A nanobody against the OmpA-like domain of MotY

The target was the OmpA-like domain of MotY, a protein of the sodium-driven flagellar motor of Vibrio parahaemolyticus. The site lay across several of its beta strands, an adjoining loop and the beginning of the chain.

Target sequence: YSFEDIAFTILHYERQGDQLTKASKKRLAQIADYVRHNQDIDLVLVATYTDSTDGKSESQSLSERRAESLRTYFESLGLPEDRIQVQGYGKRRPIADNGTPIGKDKNRRVVISLGRTQ

The starting nanobody, 124 residues long: QVQLVETGGGLVQPGGSLRLSCTASGFTFHIYDMNWVRQAPGKGLEWLSGIGRELGGTSYADSVKGRFTISRDNAKNTLYLQMNSLQPDDTAVYFCARPAGYFAEEPRTGLAYWGQGTQVTVSS

In silico complex, binder last:
């Protein structure tokens, strides 16, 4: 993978449960492998989002737990804590219509961004 | 060493168009929201438009909505503003600007880094 191919990734959650889709788990593993093999990656940003199913407080708490789980995952790759930044957004910043199941699928997401020293 | 350099300004007649560019260096461009702001002679700063990090959404001030279009090319580290239907009161120095961090609630929150600006003059 080139940096441009992997610098920005959207991953999605299953409708039921608290699991990333199978395709997203595979993609997360590819991101993790890239980070382990590329020492110039010095920043991993994780933003997590829910659909509109739950209230503001519940959605915020869920997105925060998801963000912290991903922080822990990236820390296990050897990145220092200050190189990993996470933010739960709850149901804010939808990218699709929460009035449809497909739109909700798109909104249940993680955005992972990589920064590098140059 | 954050650098933002605006180009594309100039003199244009009313009704005309210009495309501004802002080339970024010294930071990872795609992870930051970006904004355009202008300052007319003797006036304060006016936020015009913002675009979210990555492929984030766009937003516009009412004064330019429908006439101006913000876009970004993350592979070229470049922010754009397409300006159509320009009027004399669009005469200003135009700046691109970047927030201090990546997790702002809106693109225009906490603008910390600015270019030197490019002059746009709309005159007969």
């Amino acid at each position: 993978y080139s940096f441009e191919d992997i610098a920005f990734t959207i991953l999605h959650y299953e409708r039921q449960g608290d699991q990333l889709t199978k395709a997203s788990k595979k993609r997360l593993a590819q991101i993790a492998d890239y980070v382990r093999h590329n020492q110039d990656i010095d920043l991993v940003l994780v933003a997590t989002y829910t659909d509109s199913t739950d209230g503001k407080s519940e959605s915020q708490s869920l997105s925060e737990r998801r963000a912290e789980s991903l922080r822990t995952y990236f820390e296990s790759l050897g990145l220092p804590e200050d190189r990993i930044q996470v933010q739960g957004y709850g149901k804010r910043r939808p990218i699709a219509d929460n009035g449809t199941p497909i739109g909700k699928d798109k909104n249940r997401r993680v955005v992972i961004s990589l920064g590098r020293t140059q | 060493q954050v650098q933002l350099v605006e180009t594309g300004g100039g003199l244009v007649q009313p009704g005309g168009s210009l495309r501004l560019s802002c080339t970024a260096s010294g930071f990872t461009f795609h992870i930051y929201d970006m904004n355009w702001v202008r300052q007319a002679p003797g006036k304060g700063l006016e936020w015009l438009s913002g675009i979210g990090r990555e492929l984030g959404g766009t937003s516009y001030a009412d004064s330019v909505k429908g006439r101006f279009t913000i876009s970004r090319d993350n592979a070229k580290n470049t922010l754009y503003l397409q300006m159509n239907s320009l009027q004399p009161d669009d005469t200003a120095v135009y700046f691109c600007a970047r927030p201090a961090g990546y997790f702002a609630e809106e693109p225009r929150t906490g603008l910390a880094y600015w270019g030197q600006g490019t002059q746009v003059t709309v005159s007969s």

Nothing here was measured: all structures and binding effects were computed predictions. Numbering runs sequentially along each chain and follows no antibody scheme. Each mutant was made from the best design so far, called the template, and compared with it.

1. R53W replaced an arginine in the binder's CDR2 that hydrogen-bonded to target S113. Predicted affinity was far lower, and the template stood. The mutant could not be placed on the target with confidence, so the cause was uncertain, though a bulky indole may have been a poor substitute for a flexible, polar side chain.

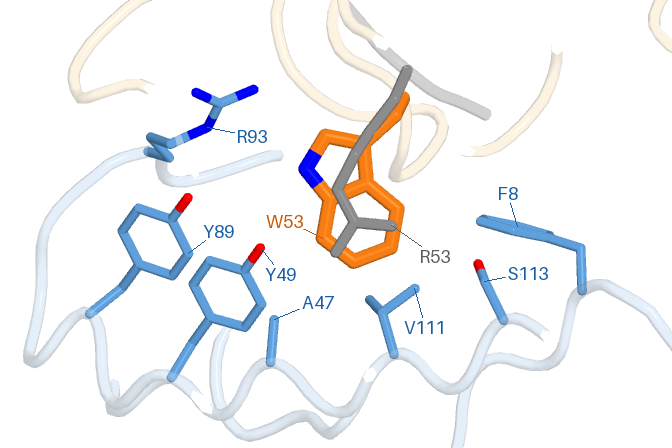
R53W is shown near target Y89, R93 and S113, with the old side chain gray, the new one orange and target residues blue. Each close-up shows one of several predicted models, with close polar atoms joined by dashes; the text counts only contacts that most of the models share.

2. E106W changed a CDR3 glutamate that only grazed target R93. This mutant was inferior by the score and was set aside. The tryptophan lay against R93, but contacts shifted elsewhere, and binder R53 lost its hydrogen bond to target S113. That rearrangement may have cost more than the new packing returned.

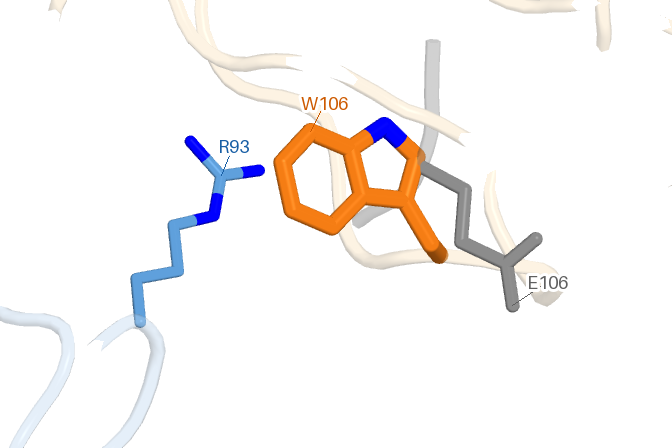
E106W is shown beside target R93.

3. H30I altered CDR1, where the histidine rested on target A7 and hydrogen-bonded to the backbone of target L114. By the score it was far inferior, so histidine stayed. No reliable model of the complex emerged. An isoleucine side chain cannot form that hydrogen bond, which offered a plausible explanation.

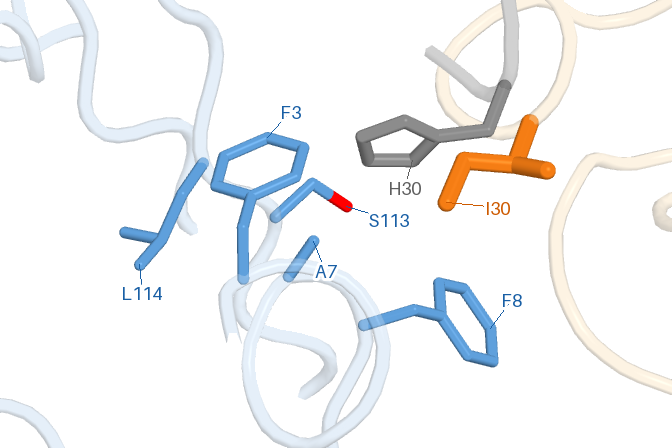
H30I is shown with target F3, A7 and L114.

4. T28L, also in CDR1, swapped a threonine that touched target G115. The result was a much lower predicted affinity, and the swap was dropped. The binding geometry was too uncertain to explain why, although the larger, nonpolar leucine may have fitted badly so near the target's backbone.

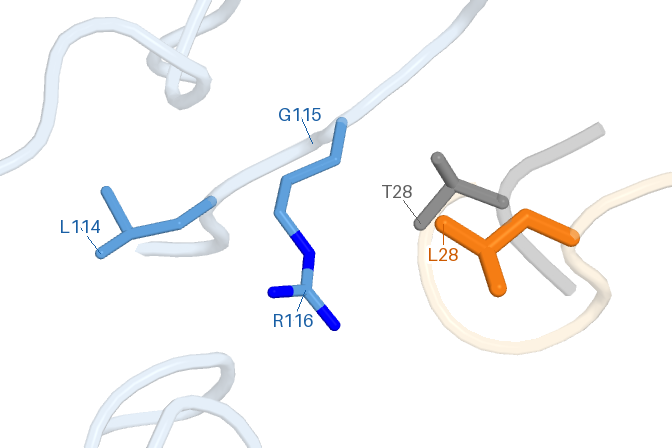
T28L is shown near target L114, G115 and R116.

5. Y102F removed the hydroxyl from a CDR3 tyrosine lying against target L43, L45 and Q85. Predicted affinity was slightly lower, and tyrosine was retained. Phenylalanine touched the same residues, suggesting that the ring did most of the work. Elsewhere, binder T28 left target G115 and binder E105 lost a backbone hydrogen bond to target R93, which might account for the small cost.

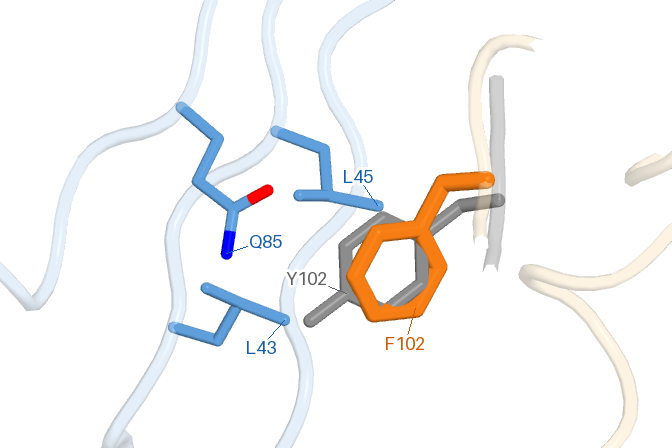
Y102F is shown with target L43, L45 and Q85.

6. G57Y placed a side chain on a CDR2 glycine that had no consistent contact with the target. The mutant was superior by the score and became the template. The tyrosine packed against R93 and P94 in the target's loop. Among other shifts, binder A104 gained a backbone hydrogen bond to target Y89, while binder E54 lost its bond to target S113. The benefit probably came from covering unused surface, since aromatic rings sit well against both arginine and proline.

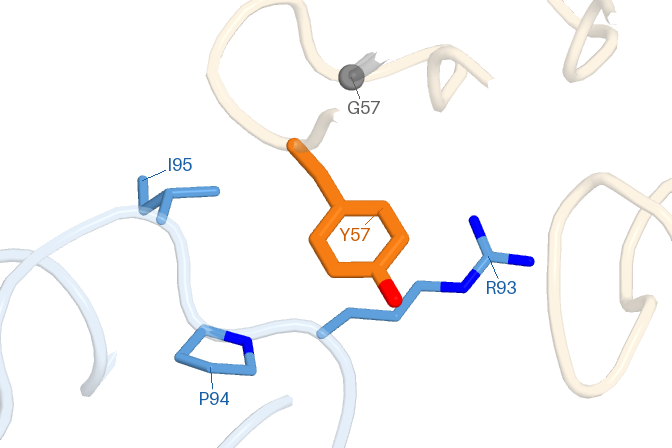
G57Y is shown beside target R93, P94 and I95.

7. A104P replaced a CDR3 alanine that made backbone hydrogen bonds to target Y89 and R93. Predicted affinity was higher, and this swap joined G57Y in the template. Proline made the same bonds, so the contacts did not explain the gain. Its ring restricts the backbone and may have held CDR3 in a shape suited to binding.

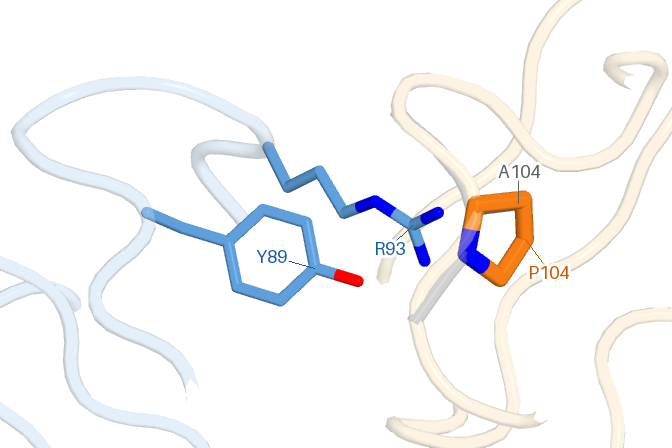
A104P is shown with target Y89 and R93.

8. E105D shortened a CDR3 glutamate that, in this template, both packed against target R92 and formed a salt bridge with it. The mutant was probably inferior by the score and was not kept. Aspartate preserved the salt bridge but lost the packing, so glutamate's extra methylene may have supplied useful contact.

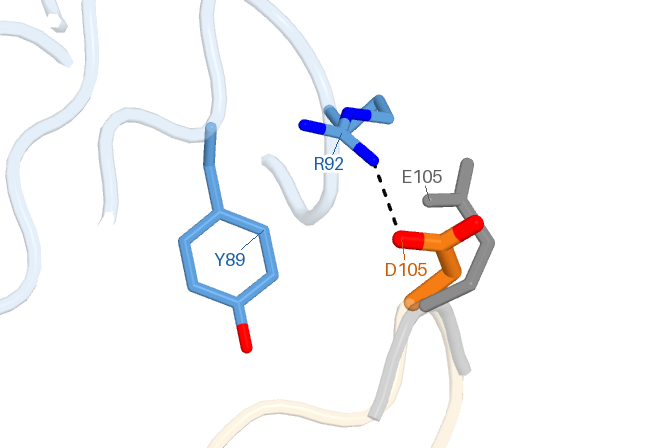
E105D is shown near target Y89 and R92.

9. R53H swapped the CDR2 arginine, which now leaned on target L45 as well as bonding to target S113. Predicted affinity came out lower, leaving the template unchanged. Histidine made neither contact and touched target V111 instead. It was probably too short to do both of arginine's jobs.

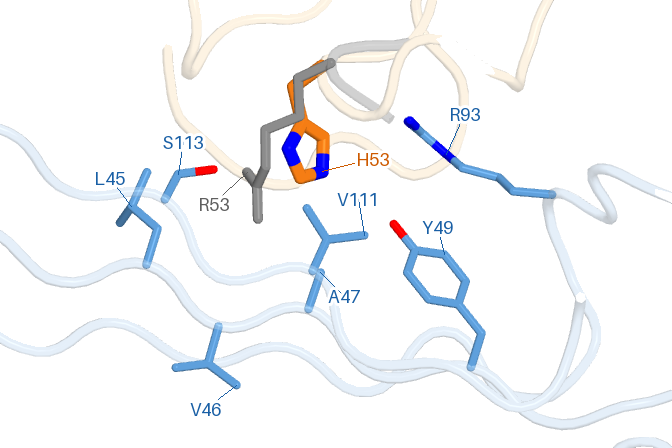
R53H is shown among target L45, V111 and S113.

10. F103H changed a CDR3 phenylalanine nestled among target L45, V46, Q85, V86, Q87 and Y89. It proved far inferior by the score and was discarded. Histidine still touched L45 and Q87 and hydrogen-bonded to Y89, but the rest of that packing disappeared, as did the bond from binder R53 to target S113. A smaller, more polar ring apparently could not cover this patch of the sheet.

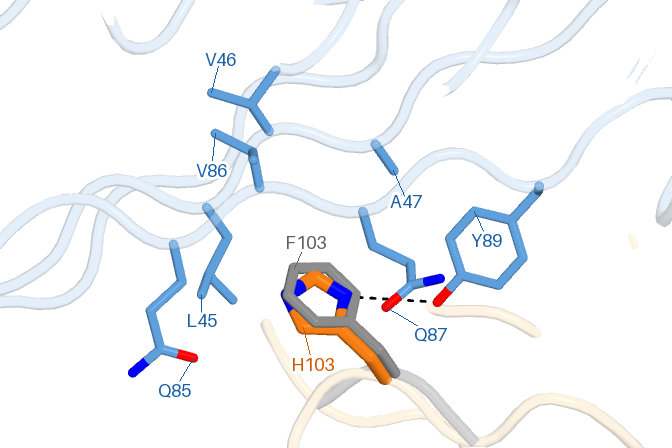
F103H is shown with target L45, V46, Q85, V86, Q87 and Y89.

11. R53S put a small polar residue in place of the arginine that reached target L45 and S113. The mutant had lower predicted affinity and was not carried forward. Serine merely brushed target F8 and R93. Its hydroxyl can form hydrogen bonds, but it presumably lacked the reach to find S113.

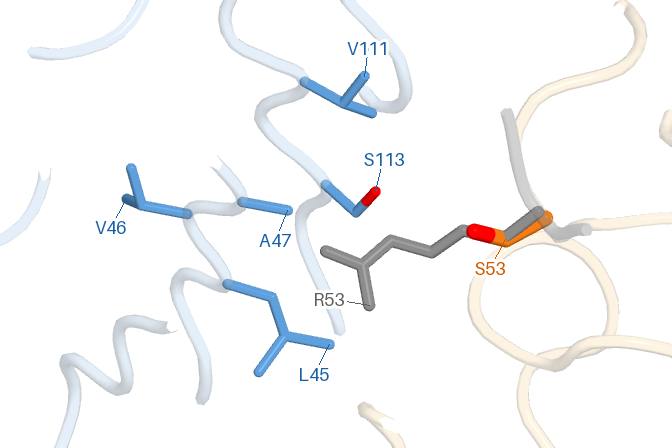
R53S is shown near target L45, V111 and S113.

12. R53W was tried on the G57Y/A104P template, again removing the arginine that contacted target L45 and S113. It was inferior by the score, and arginine remained. Tryptophan settled against target A47, Y89 and R93, with no bond to S113. Histidine, serine and tryptophan had all given up arginine's contacts, which suggested that those contacts mattered more than bulk alone.

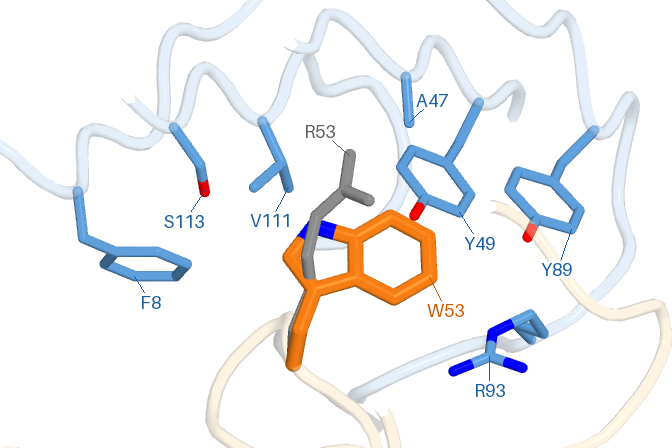
R53W is shown with target A47, Y89, R93 and S113.

13. Y57Q exchanged the CDR2 tyrosine that rested on target R93 and P94. Predicted affinity was far lower, so the template kept its tyrosine. Glutamine touched target I95 instead, and binder P107 also lost contact with R93. Taken with the glycine version, this implied that the position benefited from a broad ring against the loop.

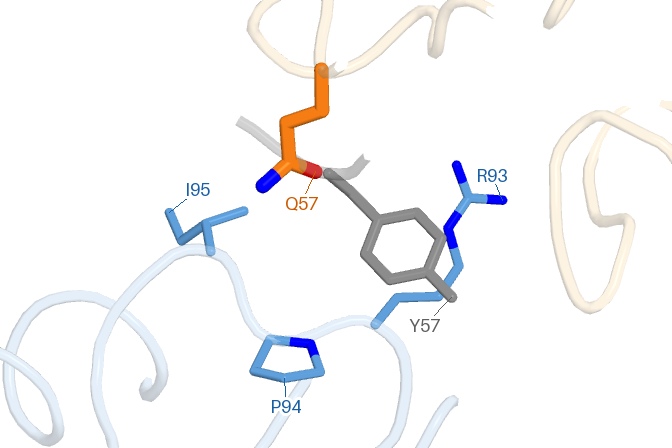
Y57Q is shown beside target R93, P94 and I95.

14. E54D shortened a CDR2 glutamate that touched target I95 and V111 and formed a salt bridge with target R109. By the score this mutant was superior, and it became the template. Aspartate kept the salt bridge and the V111 contact while letting go of I95. No new contact explained the gain, but a shorter side chain may have paid less in flexibility to hold the same charge pair.

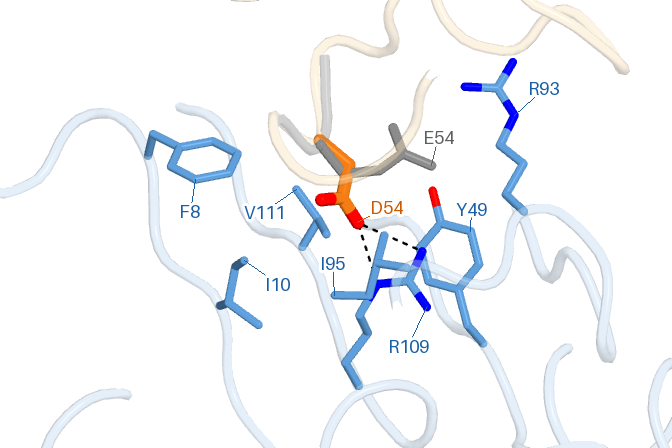
E54D is shown with target I95, R109 and V111.

15. G52Y added a large side chain at a CDR2 glycine that had only faint contact with target R93. Predicted affinity was much lower, and glycine was kept. The tyrosine packed against R93, and binder D54 gained polar contacts with target Y49 and R93. However, binder H30 lost its hold on target F3, A7 and L114. The added bulk probably shifted the nanobody enough to loosen CDR1.

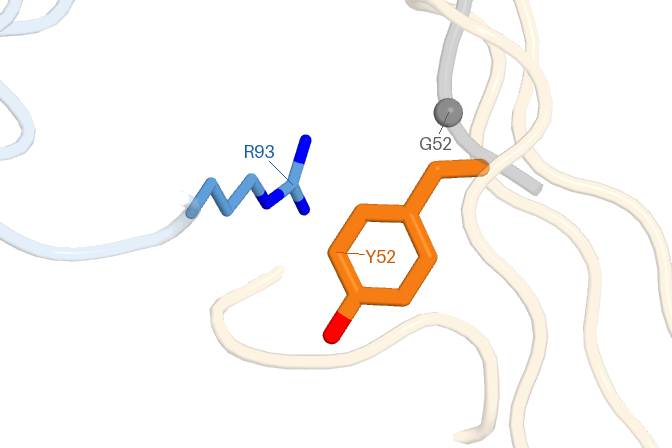
G52Y is shown next to target R93.

The best design overall was E54D/G57Y/A104P, which was far superior to the start by the score and had a confidently modelled interface.

Its sequence: QVQLVETGGGLVQPGGSLRLSCTASGFTFHIYDMNWVRQAPGKGLEWLSGIGRDLGYTSYADSVKGRFTISRDNAKNTLYLQMNSLQPDDTAVYFCARPAGYFPEEPRTGLAYWGQGTQVTVSS

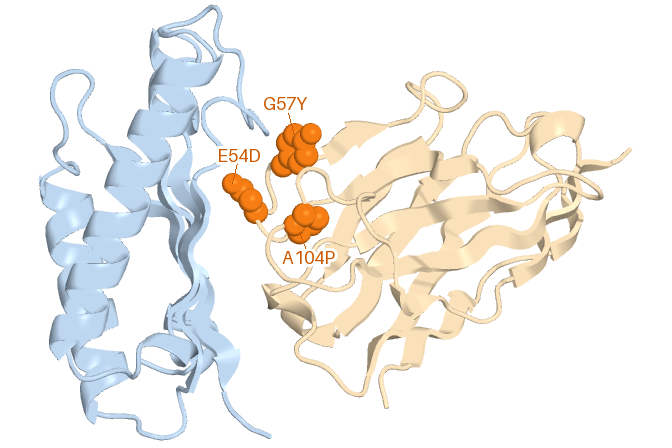
The whole final complex is shown with the target pale blue, the binder pale orange and the E54D/G57Y/A104P side chains as orange spheres.

So what did this target want from a binder? On the strands around target L45, the predictions favored aromatic rings at binder positions 102 and 103, with a slight preference for tyrosine over phenylalanine at 102 and a strong one for phenylalanine over histidine at 103. They also favored two hydrogen-bonding anchors: binder H30 to the backbone of target L114, and the long binder R53 to target S113.

In the target's loop, R93 was the hub of the final model. It met the ring of binder Y57, the backbone of binder P104, and binder D33 and P107, although those last two were never varied. The preferred length of an acidic side chain depended on its partner: aspartate at binder 54 for target R109, and probably glutamate at binder 105 for target R92.

The predictions disfavored leucine at binder 28, large aromatics at 52, 53 or 106, and smaller polar replacements for the rings at 57 and 103. Added bulk was favored only at 57, where it covered new surface while the H30 and R53 hydrogen bonds stayed in place.